This binder had to grip a surface with two kinds of chemistry. The target was the cell wall protein from Drechmeria coniospora, possibly one domain of it, and the site combined greasy helix faces with a scatter of charged side chains and a few loops. Oily residues on the binder needed oily partners, while every charge needed an opposite charge or at least room. The poses and the direction of every change in binding came from computation, and no experiment has checked them.

Target sequence: MRLSNAFVLATTASAAAVSSPALPADDILLAINQSLRLVDSRAAMLVSQVRHGAINNVGTLADSYHELIFSLRGAVRAVDDVWRPLPKDAPMRIVESLRPFQKIPASLRSALKERLDAIAERPGGCQAVDDNNRQLGLDFDRLYWEIASSSSFSAIHETVSSQQKQFETAMRELTDEFSSRCLRRAQASA

Starting binder, the first parent sequence: MKEFDIFSPDFTLSDFYELLAQNGRGNITLEELVLLFYEFQKYMAKNYPDKYYDMWDGLYRRRRR

Predicted structure:
């Protein structure tokens, strides 16, 4: 179970100092926050790709969904690593990093509405977007769950659970609305 | 030297950091570590899809907080 040589060789060749055998607690918190910022960055990239990208290639759009999905999965794994006492302000720093997520469903919904006809005209386009939207919902729910259920973040459990419910609702509405409208549009074109 | 099960649901970011250090890649920033871990997820999904998705399924079922 070793990383491939190609993947390992992508890291820096400079090894000036002996690395720590484990990450300190402050570094784990920073890594979690950086992982959440990566999610937000990939979400913005997805929205931009939907709004401005070439929809005639469903594979390119799927790639943008996959980039976001893998950023979410990386964040889940980073959160799962929290087993040490954290700084007193750590729970609120996590809440602050999560807050931008609340705007993602509305932004994605708006972009998908603008491009609905282009997506529906592609064979399998509606289903591909529907499948990806549902997968995003599951992966976001998992990330929220990991944070909300962590004993290290018990102080923000109710806040994060509330954000999770709001996000899940907005994401479900976007997904159902798009699926219904896209399929109806595709059938009308047949 | 420590062996890691990179397809275990229990394989953490700290385990990944230690694995990189064992292979001479311990001198990286936290931003680089996060990006490499993200790329690692993509690499595993692309090159070992059955094992990766079995791991992810196991993580979903086994991890409770």
């Amino acid at each position: 179970m070793r990383l491939s040589n190609a993947f390992v060789l992508a890291t820096t060749a400079s090894a000036a100092a002996v690395s720590s055998p484990a990450l300190p607690a402050d570094d784990i918190l920073l890594a979690i926050n950086q992982s959440l910022r990566l999610v937000d960055s990939r979400a913005a990239m997805l929205v931009s790709q939907v709004r401005h990208g070439a929809i005639n290639n469903v594979g390119t759009l799927a790639d943008s969904y996959h980039e976001l999905i893998f950023s979410l999965r990386g964040a889940v794994r980073a959160v799962d690593d929290v087993w040490r006492p954290l700084p007193k302000d750590a729970p609120m720093r996590i809440v602050e990093s999560l807050r931008p997520f609340q705007k993602i469903p509305a932004s994605l919904r708006s972009a998908l509405k603008e491009r609905l006809d282009a997506i529906a005209e592609r064979p399998g386009g509606c289903q591909a977007v529907d499948d990806n939207n549902r997968q995003l919902g599951l992966d976001f729910d998992r990330l929220y769950w990991e944070i909300a259920s962590s004993s290290s973040f018990s102080a923000i459990h109710e806040t994060v659970s509330s954000q999770q419910k709001q996000f899940e609702t907005a994401m479900r509405e976007l997904t159902d609305e798009f699926s219904s409208r896209c399929l109806r549009r595709a059938q009308a074109s047949a | 030297m420590k062996e890691f099960d990179i397809f275990s649901p229990d394989f953490t970011l700290s385990d990944f950091y230690e694995l990189l250090a064992q292979n001479g890649r311990g001198n990286i920033t936290l931003e680089e570590l996060v990006l490499l871990f993200y790329e690692f997820q993509k690499y595993m999904a692309k090159n070992y899809p059955d094992k990766y998705y079995d791991m992810w399924d196991g993580l979903y079922r086994r991890r409770r907080r």

On the target, Leu30, Ala31, Leu38, Phe70 and Ala78 offered nonpolar surface. Arg42, Arg73, Arg77 and Arg142 carried positive charge, and Glu67, Asp80 and Asp81 carried negative charge. The binder met them with three helices and the loops around them.

The first step made the substitution Leu35Phe, in the middle of the binder's second helix. Under this change the interface was predicted to become much weaker. In the parent sequence, Leu35 rested against the target's Leu38. With phenylalanine there, the model could not place the binder reliably, so no new contact could be read. The larger aromatic ring may have been too bulky for a spot that leucine filled.

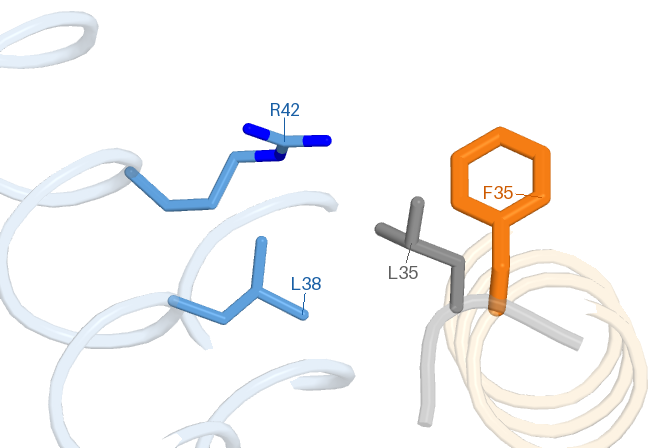
Close-up of Leu35Phe laid onto the earlier design's pose, with the old side chain in gray, the new one in orange, and the target's Leu38 and Arg42 in blue. These views use one predicted model apiece and draw its polar contacts as dashes; a bond that most other predictions lack is treated as absent in the text.

The second step joined two substitutions, Glu31Ala + Arg63Tyr, one on the second helix and one in the loop near the binder's C-terminal end. Given both, the binder was predicted to bind the target worse than the parent sequence did. Glu31 had lain against the target's Gln34, and alanine scarcely reached it. Arg63 had made only slight contact with Arg142 and Trp145, whereas Tyr63 lay against both and against Asp141. The binder also shifted, and the backbone of Tyr60 lost its hydrogen bond to Arg142. That loss may have outweighed the new tyrosine contacts, but the step could not show which substitution was responsible.

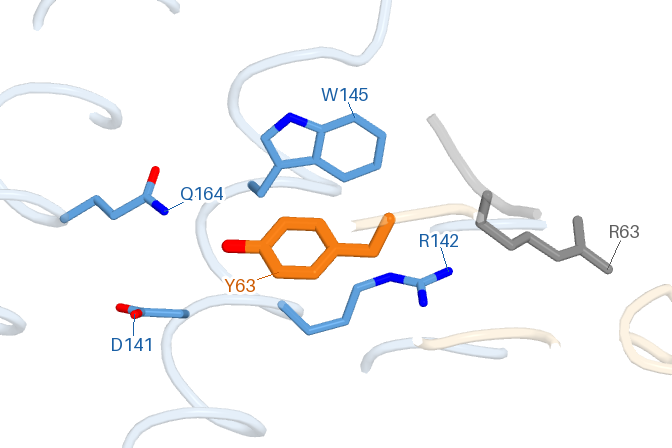
Close-up of Arg63Tyr, with the old binder laid onto the new pose, near the target's Asp141, Arg142, Trp145 and Gln164.

The third step was Phe37Met, on the second helix. With this substitution adopted, the target was expected to be held much more weakly. Phe37 had lain against the target's Arg77, but the methionine variant gave no dependable pose. One plausible reason is that methionine lacks the flat aromatic face that phenylalanine could offer the arginine.

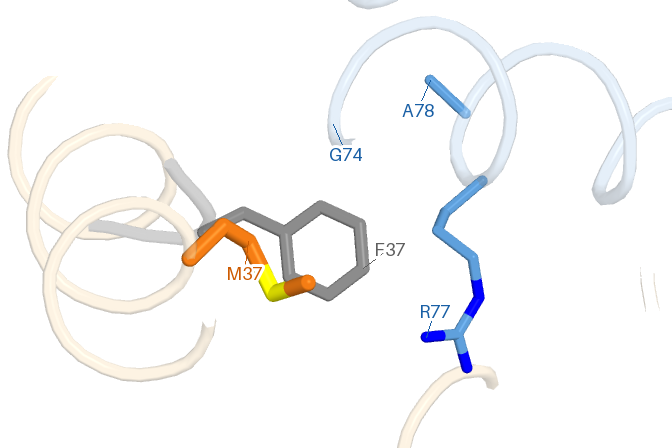
Close-up of Phe37Met laid onto the earlier design's pose, near the target's Gly74, Arg77 and Ala78.

The fourth step, Leu30Phe + Leu35Phe, put two aromatic rings on the second helix. Compared with the parent sequence, the variant's predicted binding was judged much worse. Leu30 had touched the target's Asp27 and Leu30, and Leu35 had touched its Leu38; neither phenylalanine could be placed with confidence. Excess bulk is again a reasonable suspicion. Leu35Phe had fared just as badly alone, but the share due to Leu30Phe stayed unknown.

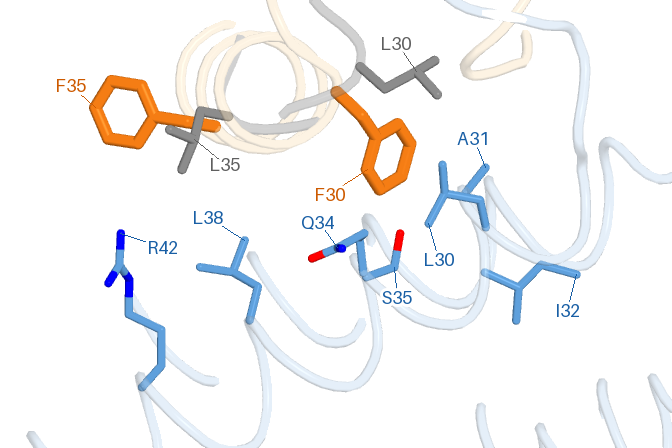
Close-up of Leu30Phe + Leu35Phe, near the target's Leu30, Ala31, Ile32, Gln34, Ser35, Leu38 and Arg42.

The fifth step was Leu59Trp, near the end of the third helix. Under it, the interface was predicted to become weaker. The backbone at position 59 had held a hydrogen bond to the target's Arg142. Trp59 instead spread over Val76, Asp80, Arg142 and Glu146, yet that backbone bond disappeared, as did the neighboring one from Tyr60. Arg63 also came close to Arg142, placing like charges together. The large side chain seemingly won surface contact at the expense of polar contacts.

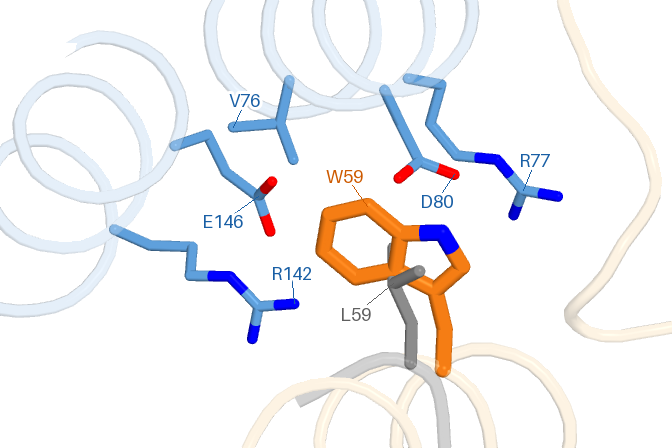
Close-up of Leu59Trp, near the target's Val76, Arg77, Asp80, Arg142 and Glu146.

The sixth step, Met55Gln, changed an oily residue on the third helix to a polar one of similar size. The binder was predicted to bind the target worse. Met55 had rested on the target's Arg77, while Gln55 hardly met it, and the backbone bond from Tyr60 to Arg142 was lost too. Glutamine's polar end probably suited this packing contact less well than methionine's nonpolar chain.

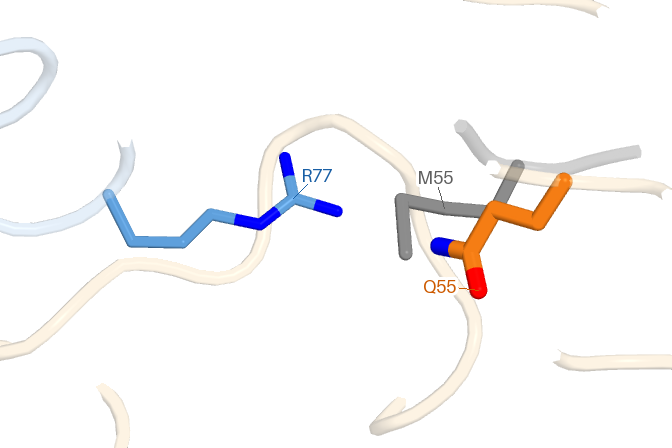
Close-up of Met55Gln, near the target's Arg77.

The seventh step combined Lys42Leu + Trp56Phe, on the second and third helices. With both adopted, the target was expected to be held much more weakly. Lys42 had paired its charge with the target's Glu67 and lain along Phe70; Trp56 had covered Arg73, Val76 and Arg77. No trustworthy pose emerged for the variant. Leucine cannot form a salt bridge and phenylalanine is smaller than tryptophan, so either change might have hurt, and the pair did not separate them.

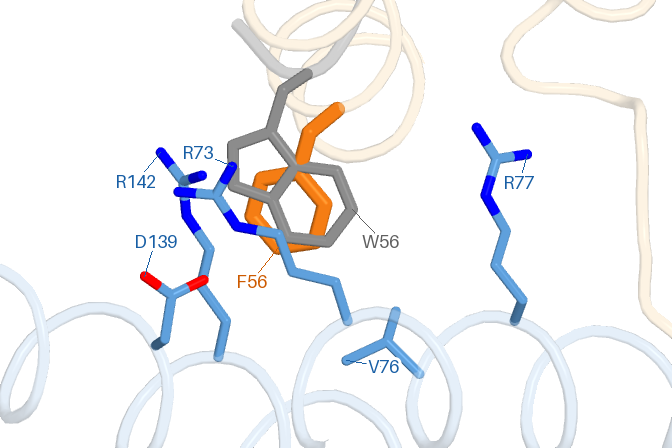
Close-up of Trp56Phe, near the target's Arg73, Val76, Arg77, Asp139 and Arg142.

The eighth step returned to position 59 with Leu59Ile. Judged against the parent sequence, its predicted binding was better, and the variant became the new parent sequence. Ile59 kept the backbone hydrogen bond to the target's Arg142 and also lay against Arg77. Elsewhere, the backbones of Pro9 and Arg62 gained hydrogen bonds to Arg77 and Arg142. Isoleucine is about leucine's size, which may be why it added contact here without the losses seen with tryptophan.

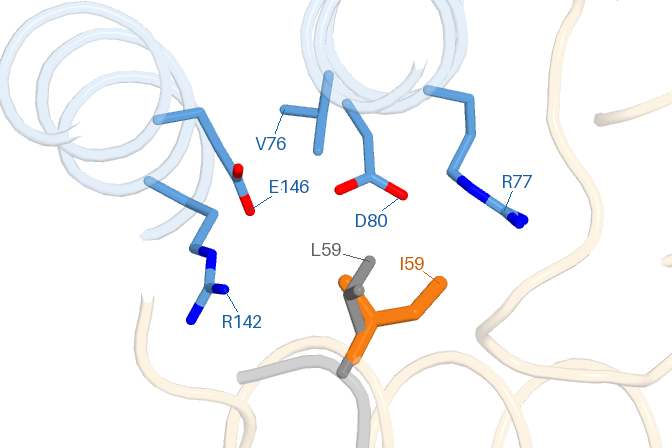
Close-up of Leu59Ile, near the target's Val76, Arg77, Asp80, Arg142 and Glu146.

The ninth step was Glu31Asp, on the second helix, which shortened an acidic side chain while keeping its charge. Under it, the interface was predicted to become much weaker. Oddly, Asp31 gained hydrogen bonds to the target's Gln34, where Glu31 had only lain against it. Other contacts thinned out: Gln41 left Phe70, Lys42 no longer lay against Glu67, and Tyr60 lost its hydrogen bond to Asp139. These losses point the right way, but the contacts do not fully explain so large a drop.

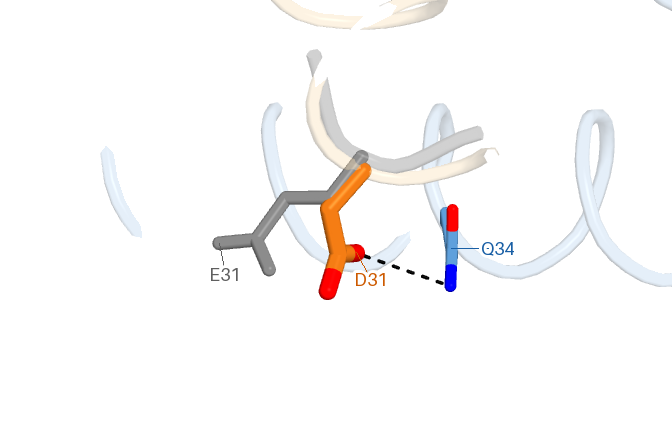
Close-up of Glu31Asp, near the target's Gln34.

The tenth step, Leu13Glu + Lys42Glu, placed acids on the first and second helices. Given both, the binder was predicted to bind the target much worse. Leu13 had rested on the target's Ala78, and Lys42 had formed its salt bridge with Glu67. The variant had no reliable pose. Glu42 would have faced an acid with an acid, so repulsion is a likely contributor, though the two substitutions were never tested apart.

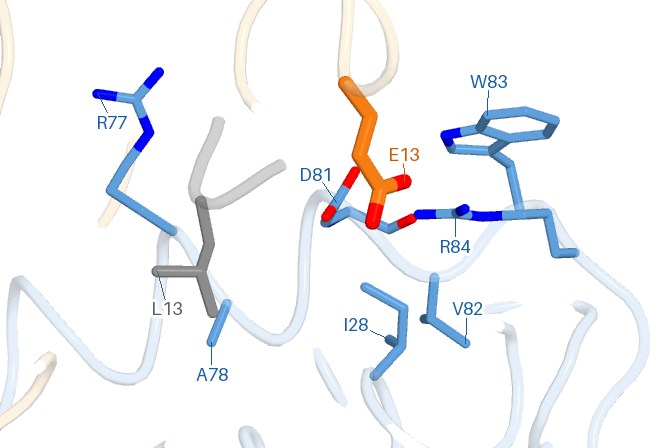
Close-up of Leu13Glu laid onto the earlier design's pose, near the target's Ile28, Arg77, Ala78, Asp81, Val82, Trp83 and Arg84.

The eleventh step joined Phe11Pro + Gln22Met, in the loop before the first helix and on that helix. With both in place, the target was expected to be held much more weakly. The backbone of Phe11 had made a hydrogen bond to the target's Arg77, while Gln22 had only brushed Ala16 and Val18. Neither new residue could be placed confidently, so the contacts gave no firm reason for the result.

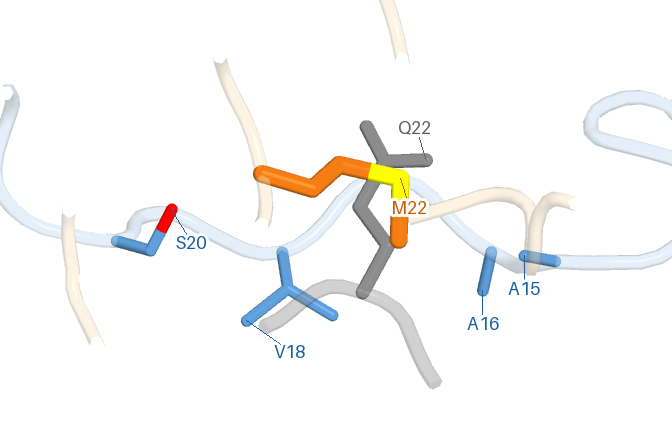
Close-up of Gln22Met laid onto the earlier design's pose, near the target's Ala15, Ala16, Val18 and Ser20.

The twelfth step was Arg25Phe + Lys42Leu, in the loop after the first helix and on the second helix. Its predicted binding was judged worse than that of the parent sequence. Phe25 lay against the target's Leu9, Ala10 and Thr11, where Arg25 had met Leu3. Leu42 still touched Phe70 but gave up the salt bridge with Glu67, and Tyr38 and Tyr60 lost hydrogen bonds to Glu67 and Asp139. The lost charge pairing may have cost more than the new greasy contacts returned, although the pair left this unproven.

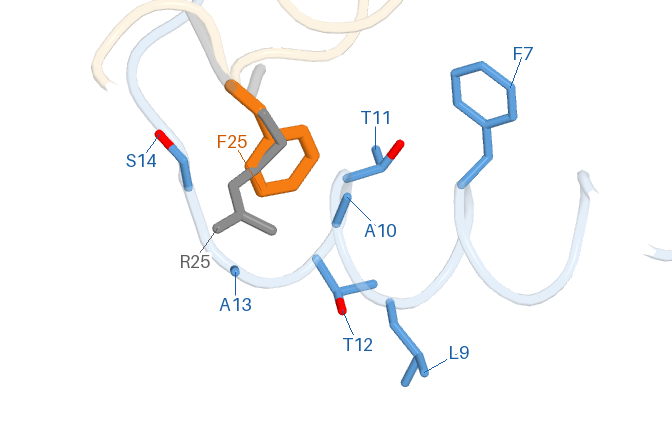
Close-up of Arg25Phe, near the target's Phe7, Leu9, Ala10, Thr11, Thr12, Ala13 and Ser14.

The thirteenth step made neighboring substitutions, Leu30Ile + Glu31Ala, on the second helix. Under them, the interface was predicted to become stronger, and they were carried into the parent sequence. Ile30 kept its contacts with the target's Asp27 and Leu30 and added Ala31. Ala31 of the binder, by contrast, barely met Gln34. The nonpolar fit of isoleucine may have helped, but neither substitution could be credited alone.

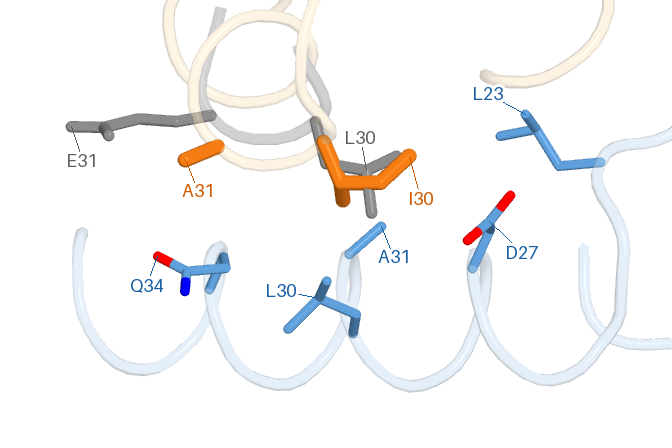
Close-up of Leu30Ile + Glu31Ala, near the target's Leu23, Asp27, Leu30, Ala31 and Gln34.

The fourteenth step was Leu13Ile, on the first helix. The binder was predicted to bind the target better, and isoleucine stayed in the parent sequence. Leu13 had lain against the target's Ala78; Ile13 touched both Ala78 and Asp81, and nearby Thr12 came to rest on Asp80. A nonpolar side chain of similar size apparently kept the old contact while allowing a little more.

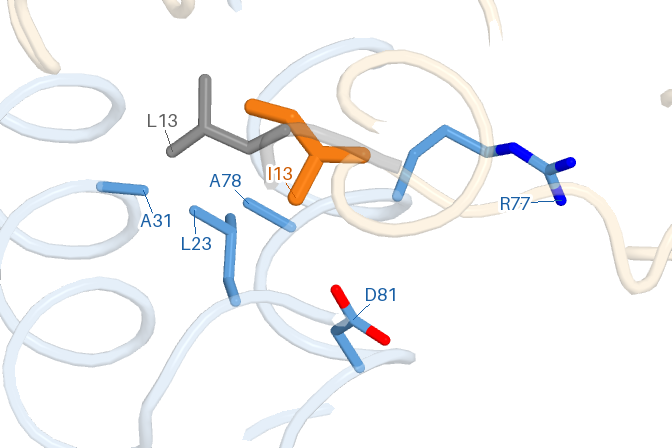
Close-up of Leu13Ile, near the target's Leu23, Ala31, Arg77, Ala78 and Asp81.

The fifteenth step combined Ser14Arg + Gln41Glu, on the first and second helices. With both adopted, the target was expected to be held more tightly, and both were kept. Ser14 had made hydrogen bonds to the target's Asp81; Arg14 replaced them with a salt bridge to Asp80 and contacts with Ile28 and Trp83. Gln41 had been only grazing the surface, whereas Glu41 formed a salt bridge with Arg77 and lay against Phe70 and Arg73. Tyr60 gained a hydrogen bond to Arg73, while Thr12 and Leu33 lost contacts with Asp80 and Leu23. Pairing opposite charges is the likely benefit, shared between the two in unknown proportion.

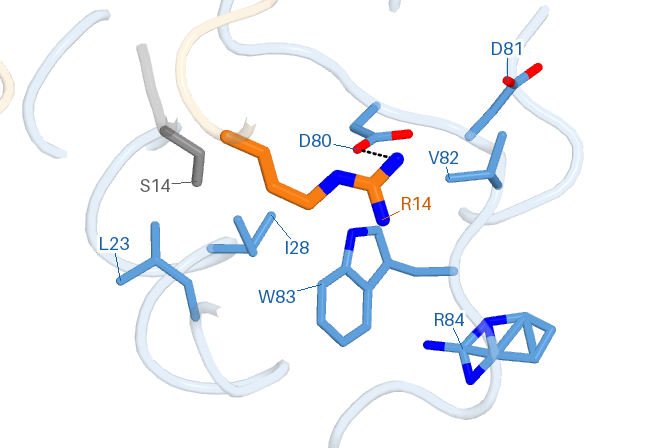
Close-up of Ser14Arg, near the target's Leu23, Ile28, Asp80, Asp81, Val82, Trp83 and Arg84.

This last variant was the best design overall, and its binding was predicted to be much better than that of the starting binder. It carried Leu13Ile, Ser14Arg, Leu30Ile, Glu31Ala, Gln41Glu and Leu59Ile.

Best design: MKEFDIFSPDFTIRDFYELLAQNGRGNITIAELVLLFYEFEKYMAKNYPDKYYDMWDGIYRRRRR

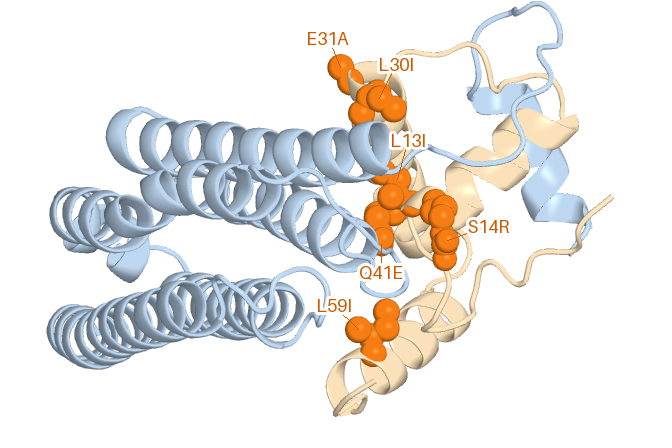
The whole final complex, with the target in pale blue, the binder in pale orange, and the side chains that differ from the start as orange spheres.

Taken together, the predictions favored a binder that keeps modest, nonpolar side chains at positions 13, 30, 35 and 59: isoleucine at 13 and 59, probably isoleucine at 30, and leucine at 35. They disfavored phenylalanine at 35 and tryptophan at 59. At 37 and 55 they favored phenylalanine and methionine, both resting on the target's Arg77. Tryptophan at 56 and lysine at 42 looked worth keeping, since every variant that changed them was predicted to do worse, though always alongside another substitution. Charge is best matched to its partner: arginine at 14 toward Asp80, glutamate at 41 toward Arg77, and lysine at 42 toward Glu67, with the first two supported only as a pair. Position 31 remains less certain. Aspartate was disfavored there, while alanine did well beside Ile30 but not beside Tyr63. Above all, the predictions advise against adding bulk or new contacts at the expense of the polar contacts around Arg142 and Glu67.